Biochemist: Which surface does this nanobody cover on its target, a double-stranded DNA-binding protein from a Thermoprotei archaeon?

The target sequence is: MSEDKSLELLRKKKLLELQMKLLEKQLREKEPKISPKKILESVLTPKAKEILREARRQYPEATERVIEILANYVVEKGIKKIDGVTLYNIFLNLGLPVRIETKIVYKSRGEVKSIRELLKNKED

The starting nanobody is: DVQLVESGGGSVQAGGSLRLSCAASGRTIGIFRMAWFRQAPGKEREFVVAINKLSGSTSYADSVKGRFTISVDNAKDTVYLQMNSLKPEDTAVYYCAAEDFDIEGVKLKQYWGLGTQVTVSS

Modelled complex:
């Protein structure tokens, strides 16, 4: 096969690759996008949804920011389930403790202490 | 990973002002708390100020209340420390610290900058 035919074949392969990438982009744009927030809702257990509603009531602006963080986290890491205990602890560790009338108290464990201890001042 | 770079340190006479910056780079979407610490020669590192970016809550060490102000530019992932009415006892290396929402969901990940020198002469 001559060098001219080899170069023409390479150009055709590259053109096909570009056309495939354009088609993939067009198909992605035509498919309905599932928002990260809808995915988050789908992985929350009923108890977790209760915690989220209470968090929205107690911290309306901050909770919307937490929802954005969690939604992206769930999509990025492929998280399939978040139960109520987990969500309660997430808010607690973020400095937004959710008060629950049934007095379910859950203590966080692990290395949260380092910045929290360093942030601890006697009477700020 | 997150990288923190402090800037704005230098020398100033007592009563003067400096503004420190801490720029965060890398994956910062989960950074929710940022703080400044300082360490004077021969002393332990001490807390200066922190801000929770989710709640807006701030906390200041007693020694800097009224003189130092923390602020955040979320568009640039940068925190600032405005230091006014500086005293010789404010002389230290100032370190930026950040807490990230941990992807494992159980422990928080912490990042520290390399520090910037602040010197206040009488």
């Amino acid at each position: 096969m001559s060098e001219d035919k080899s170069l023409e074949l390479l150009r055709k392969k590259k053109l096909l690759e570009l056309q495939m990438k354009l088609l993939e982009k067009q198909l992605r744009e035509k498919e309905p996008k599932i928002s990260p927030k809808k995915i988050l809702e789908s992985v929350l257990t009923p108890k977790a949804k209760e915690i989220l509603r209470e968090a929205r009531r107690q911290y309306p602006e901050a909770t919307e920011r937490v929802i954005e963080i969690l939604a992206n986290y769930v999509v990025e890491k492929g998280i399939k389930k978040i139960d109520g205990v987990t969500l309660y602890n997430i808010f607690l560790n973020l400095g937004l403790p959710v008060r629950i009338e049934t007095k379910i108290v859950y203590k966080s464990r692990g290395e949260v202490k380092s910045i929290r201890e360093l942030l601890k001042n006697k009477e700020d | 990973d997150v990288q923190l770079v402090e800037s704005g340190g230098g020398s100033v006479q007592a009563g003067g002002s400096l503004r420190l910056s801490c720029a965060a780079s890398g994956r910062t979407i989960g950074i929710f708390r940022m703080a400044w610490f300082r360490q004077a020669p021969g002393k332990e590192r001490e807390f200066v100020v922190a801000i929770n970016k989710l709640s807006g809550s701030t906390s200041y060490a007693d020694s800097v209340k009224g003189r130092f102000t923390i602020s955040v530019d979320n568009a640039k992932d940068t925190v600032y420390l405005q230091m006014n009415s500086l005293k010789p006892e404010d002389t230290a290396v100032y370190y930026c610290a950040a807490e990230d929402f941990d992807i494992e969901g159980v422990k928080l990940k912490q990042y520290w900058g390399l520090g910037t020198q602040v010197t206040v002469s009488s």

Structural biologist: It covers a largely helical patch where the target's I69, L70, Y73, I90 and L94 offer a hydrophobic surface, with charged R65 and E76 nearby. The starting design also reaches the target's tail, around V112 to L119. Every structure and effect here comes from computational prediction, not measurement. Numbering runs sequentially along each chain rather than by an antibody scheme.

Biochemist: The first candidate is E99->F in CDR3, where the glutamate only grazes the target's V112 and I115. What happens?

Structural biologist: It brings a large predicted loss. No reliable pose emerges, so contacts cannot explain it. Perhaps the bulky ring disturbs the base of CDR3.

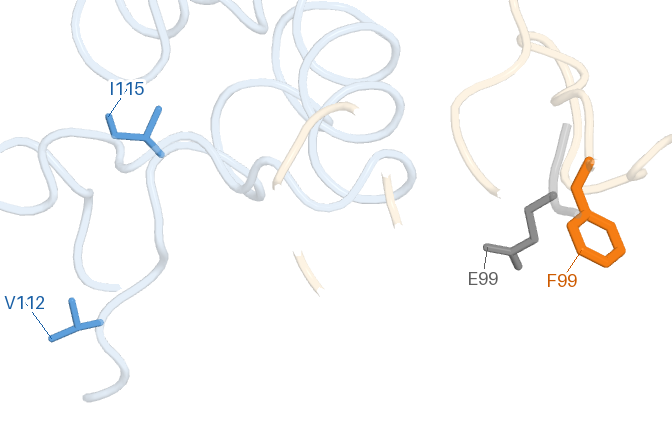
E99->F is shown near the target's V112 and I115, with the old side chain gray, the new one orange and target residues blue. Only one of the repeated predictions is pictured each time, with dashes for its possible hydrogen bonds; the description keeps to bonds found in a majority of the models.

Biochemist: What about F32->D? That CDR1 ring rests against the target's L94.

Structural biologist: Computed binding goes down sharply, and the nanobody's placement becomes uncertain. A short, charged side chain is probably a poor cover for leucine.

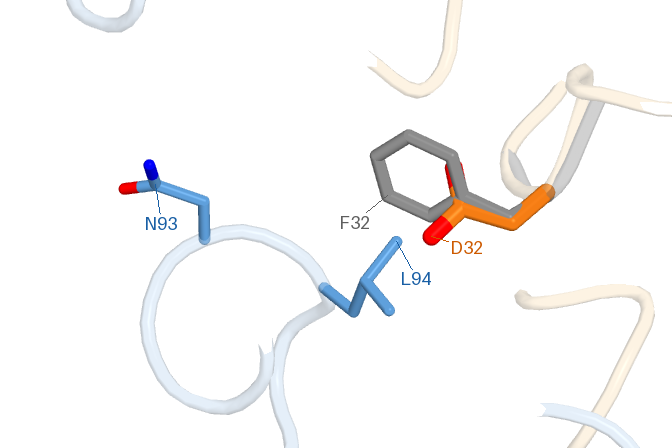
F32->D is laid onto the earlier pose beside the target's N93 and L94.

Biochemist: In CDR2, N52 hydrogen-bonds to the backbone of the target's L94. How does N52->D fare?

Structural biologist: It is predicted to impair binding severely, with no dependable pose. Asparagine can donate a hydrogen bond to a backbone carbonyl, while charged aspartate cannot, which may outweigh their similar shapes.

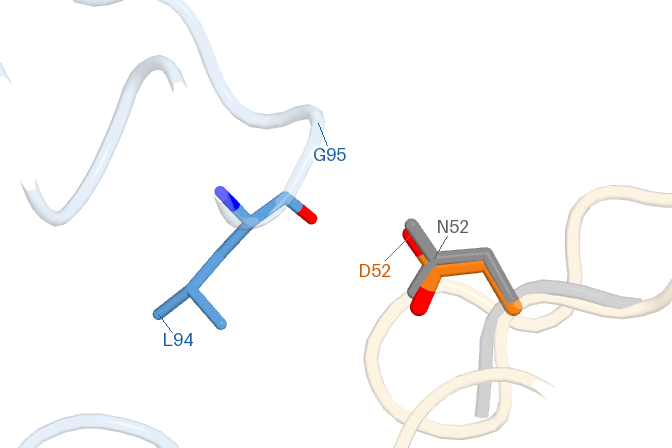
N52->D is laid onto the earlier pose near the target's L94 and G95.

Biochemist: Nearby, L54 contacts the target's V66, L94 and L96, and its backbone hydrogen-bonds to R65. What does L54->V do?

Structural biologist: It underperforms in silico. The complex is too uncertain to assign contacts, but the shorter valine, branching closer to the backbone, may fit this hydrophobic spot less well.

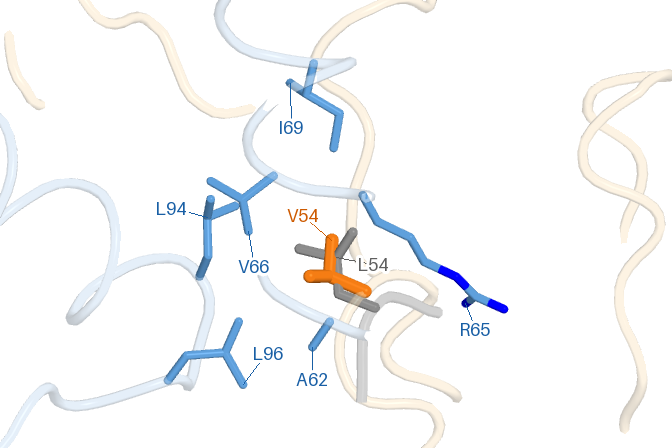
L54->V is shown among the target's R65, V66, L94 and L96.

Biochemist: F101 in CDR3 nestles among the target's I69, L70, Y73, I90 and L94. What follows from F101->R?

Structural biologist: A large predicted loss follows, without a trustworthy pose. The swap would put a charge into a hydrophobic pocket, where shedding its water is likely costly.

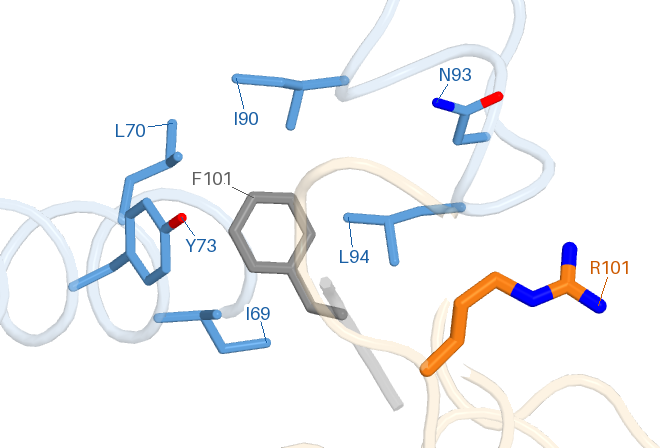
F101->R is shown with the target's I69, L70, Y73, I90 and L94.

Biochemist: And R27->S? This CDR1 arginine forms a salt bridge with the target's E76.

Structural biologist: Computed binding goes down, and the docking is unresolved. Serine has neither the charge nor the reach of arginine, so losing the bridge is a plausible cause. The starting nanobody remains the best design so far.

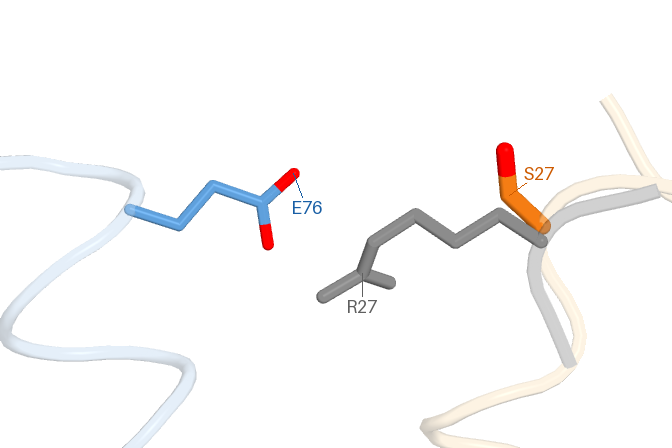
R27->S is laid onto the earlier pose opposite the target's E76.

Biochemist: A35, at the end of CDR1, has no consistent contact with the target. What comes of A35->L?

Structural biologist: It gives a predicted gain and is carried forward. Leucine makes no consistent contact either, but the pose shifts and the binder's L54 leaves the target's V66. The contacts do not explain the gain; altered packing within the nanobody might reposition its loops.

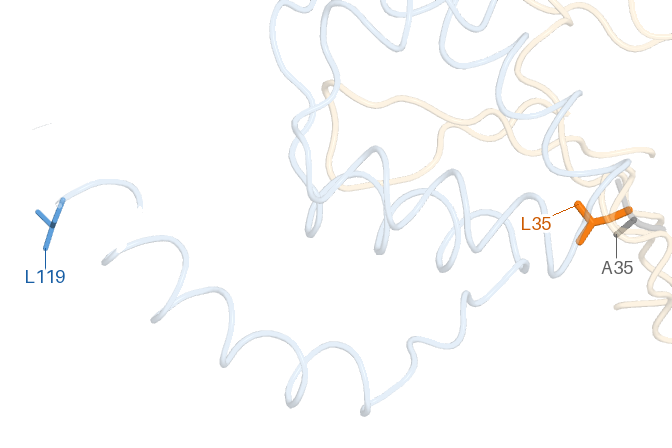
A35->L is shown with the target's L119.

Biochemist: In that design, R33 of CDR1 just brushes the target's N93. How does R33->T compare?

Structural biologist: It underperforms badly in silico, and no clear binding mode appears. So faint a contact hardly accounts for that, though the arginine might help shape the binding loops.

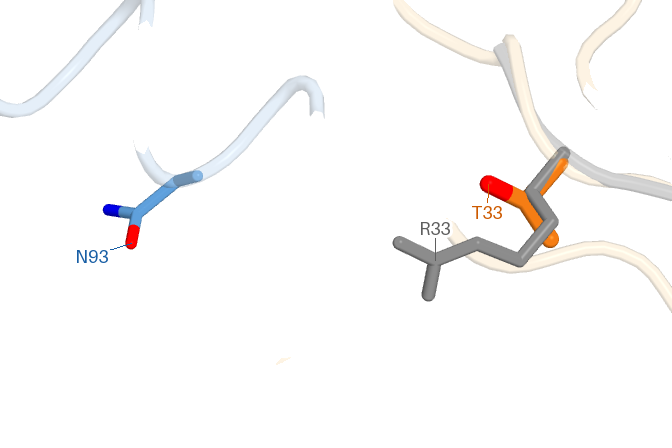
R33->T is laid onto the earlier pose beside the target's N93.

Biochemist: The binder's L54 now lies against the target's R65, L94 and L96. What about L54->I?

Structural biologist: That swap is predicted to impair binding. Isoleucine touches the target's A62, I69 and L94 and makes a backbone hydrogen bond to R65, but no longer packs against R65 or L96. Moving the branch point seems to steer the side chain toward less useful partners.

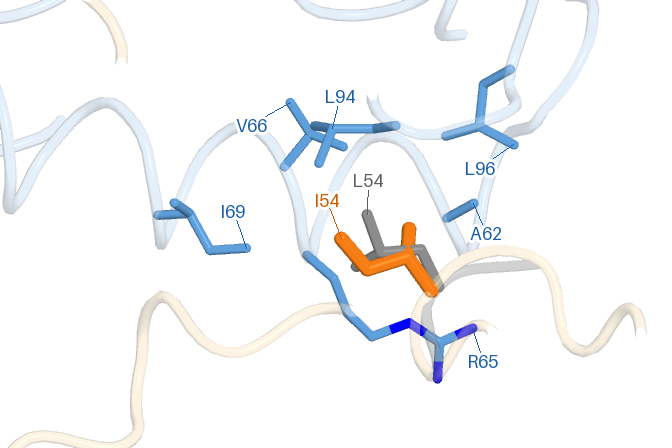
L54->I is shown among the target's A62, R65, I69, L94 and L96.

Biochemist: The binder's F32 still leans on the target's L94. What does F32->W do?

Structural biologist: Computed binding goes up, making A35->L + F32->W the best design so far. Tryptophan keeps the L94 contact, while I103 in CDR3 gains one with the target's I82. The broader ring may help seat the neighbouring loop.

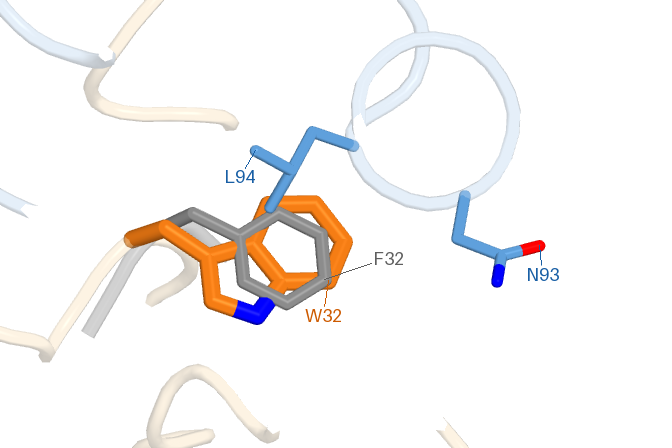
F32->W is shown beside the target's N93 and L94.

Biochemist: With that tryptophan on the target's L94, how does W32->N fare?

Structural biologist: The predicted loss is large, and the nanobody cannot be placed reliably. As with aspartate, a small polar group probably leaves the leucine poorly covered.

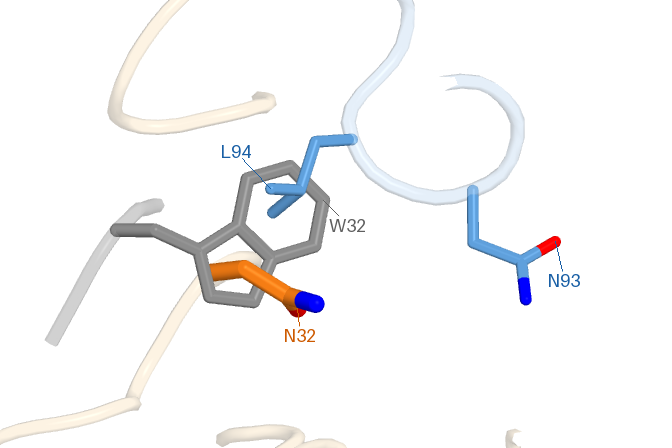
W32->N is shown near the target's N93 and L94.

Biochemist: And W32->I, at the same contact with the target's L94?

Structural biologist: Computed binding goes down steeply, again without a credible pose. Isoleucine is hydrophobic, so greasiness alone appears insufficient; the position seems to need a flat aromatic face.

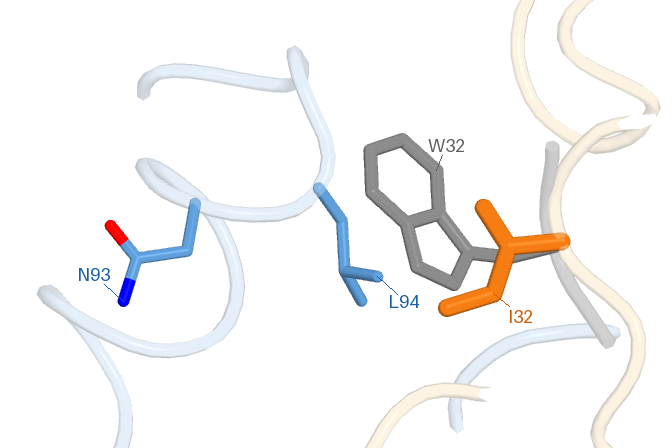
W32->I is shown next to the target's N93 and L94.

Biochemist: With W32 present, the binder's L54 touches the target's R65, L94 and L96, and its backbone hydrogen-bonds to R65. What does L54->I do here?

Structural biologist: It is predicted to impair binding greatly. Isoleucine meets the target's A62, V66, I69 and L94 but gives up R65 and L96, and the binder's I103 loses the target's I82. The hydrogen bond survives in the earlier isoleucine candidate but not here, which may contribute to the bigger penalty.

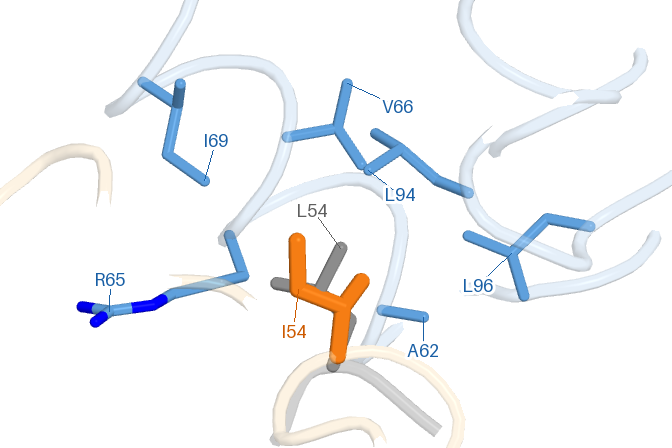
L54->I is shown with the target's A62, R65, V66, I69, L94 and L96.

Biochemist: What about N52->T, where the asparagine still bonds to the backbone of the target's L94?

Structural biologist: It underperforms by a wide margin in silico, leaving the pose undetermined. Threonine can donate a hydrogen bond but is shorter. Together with aspartate, it suggests that both a donor and sufficient reach matter.

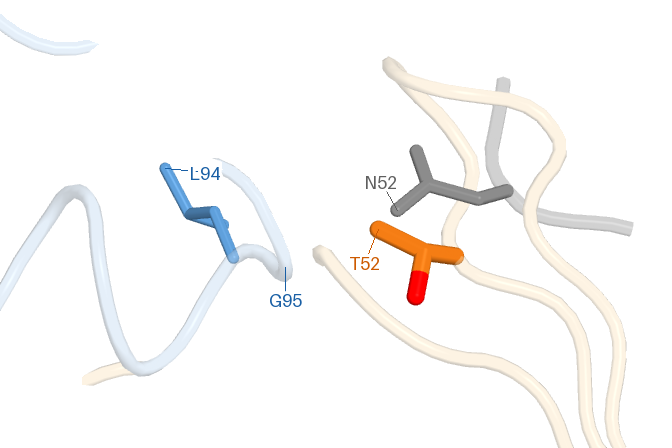
N52->T is shown near the target's L94 and G95.

Biochemist: How about L54->W, replacing the leucine that sits against the target's R65, L94 and L96?

Structural biologist: That is a large predicted loss. Tryptophan keeps those partners and adds A62, V66 and I69, but the pose shifts and the hydrogen bond to R65 disappears. The binder's R27 loses its salt bridge to E76, F101 loses the target's Y73, and I103 loses I82. The bulk apparently buys local contact at the expense of the wider interface.

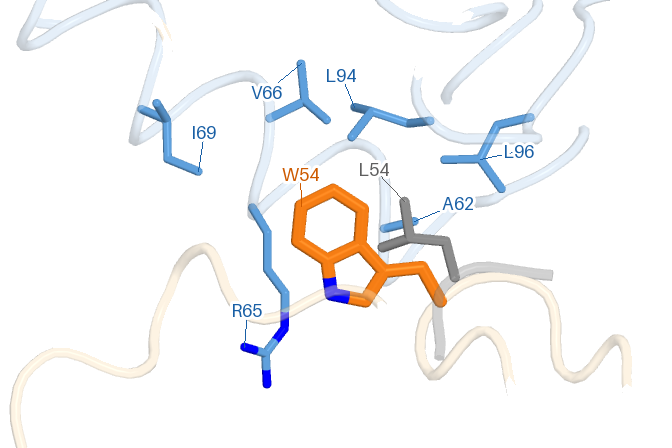
L54->W is shown among the target's A62, R65, V66, I69, L94 and L96, with the old binder laid onto the new pose.

Biochemist: L108 in CDR3 touches the target's V112 in the starting design but now has no stable partner there. What does L108->H do?

Structural biologist: It is predicted to improve binding and is kept. Histidine has no stable target contact either. Elsewhere, the backbone of the binder's I103 gains a hydrogen bond to the target's Y73, while the binder's I29 loses contact with the target's E68. The benefit is probably indirect, perhaps through the conformation of CDR3.

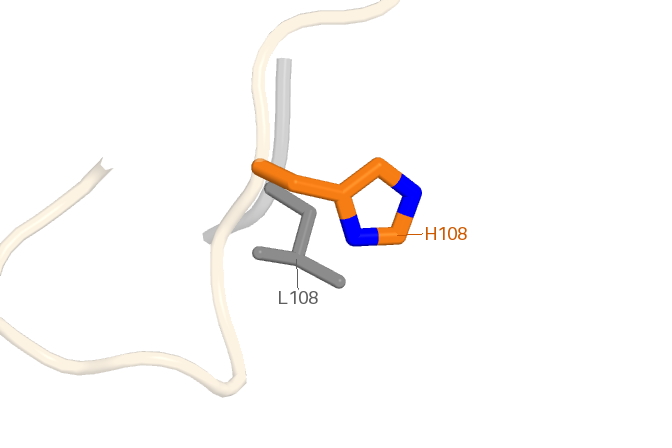
L108->H is shown with no target residue close enough to draw.

Biochemist: On that background, W32 still covers the target's L94. How does W32->F compare?

Structural biologist: It underperforms in silico. Phenylalanine keeps the L94 contact, but the binder's L54 loses its hydrogen bond to R65, and I103 loses the target's I82. That I82 contact arrives with tryptophan and leaves with it, suggesting that the larger ring supports other parts of the interface.

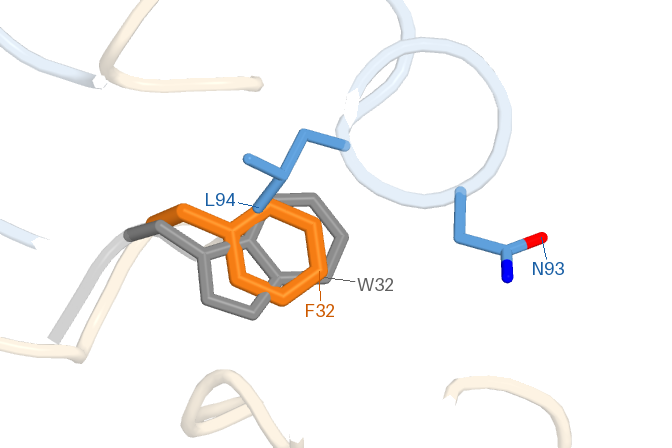
W32->F is shown beside the target's N93 and L94.

Biochemist: Which design comes out best overall?

Structural biologist: A35->L + F32->W + L108->H, which shows a large predicted gain over the start and has a confidently modelled interface.

Its sequence is: DVQLVESGGGSVQAGGSLRLSCAASGRTIGIWRMLWFRQAPGKEREFVVAINKLSGSTSYADSVKGRFTISVDNAKDTVYLQMNSLKPEDTAVYYCAAEDFDIEGVKHKQYWGLGTQVTVSS

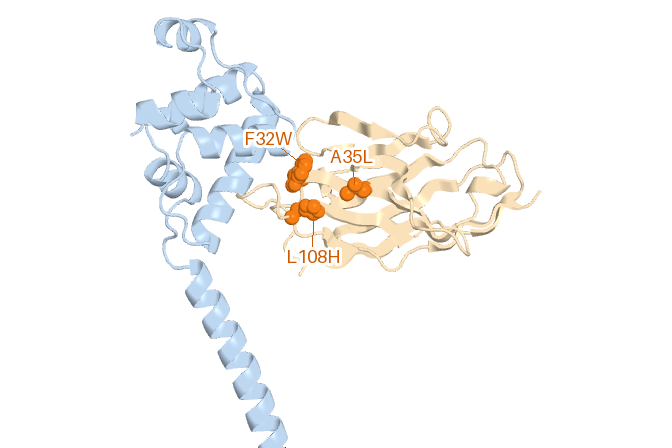
The whole final complex is shown with the target pale blue, the binder pale orange and the side chains that differ from the start as orange spheres.

Biochemist: So what does this target want from a binder?

Structural biologist: The predictions favor hydrophobic coverage of the helical patch. The binder's F101 fills the pocket formed by I69, L70, Y73, I90 and L94, while I103 lies against the target's Y73, I82 and I90. Binder position 32 needs an aromatic ring over L94, preferably tryptophan, and position 54 does best with leucine.

Polar contacts surround that core. The predictions favor the binder's N52 amide for the target's L94 backbone and its R27 for E76. The backbones of the binder's K53 and L54 also bond to the target's R65, and its D102 and I103 bond to Y73. Away from direct contact, the binder's L35 and H108 are favored, and E99 and R33 are worth keeping.

They argue against a positive charge at 101, nonaromatic side chains at 32, aspartate or threonine at 52, and early branching or great bulk at 54, where touching more of the target can still lower computed binding.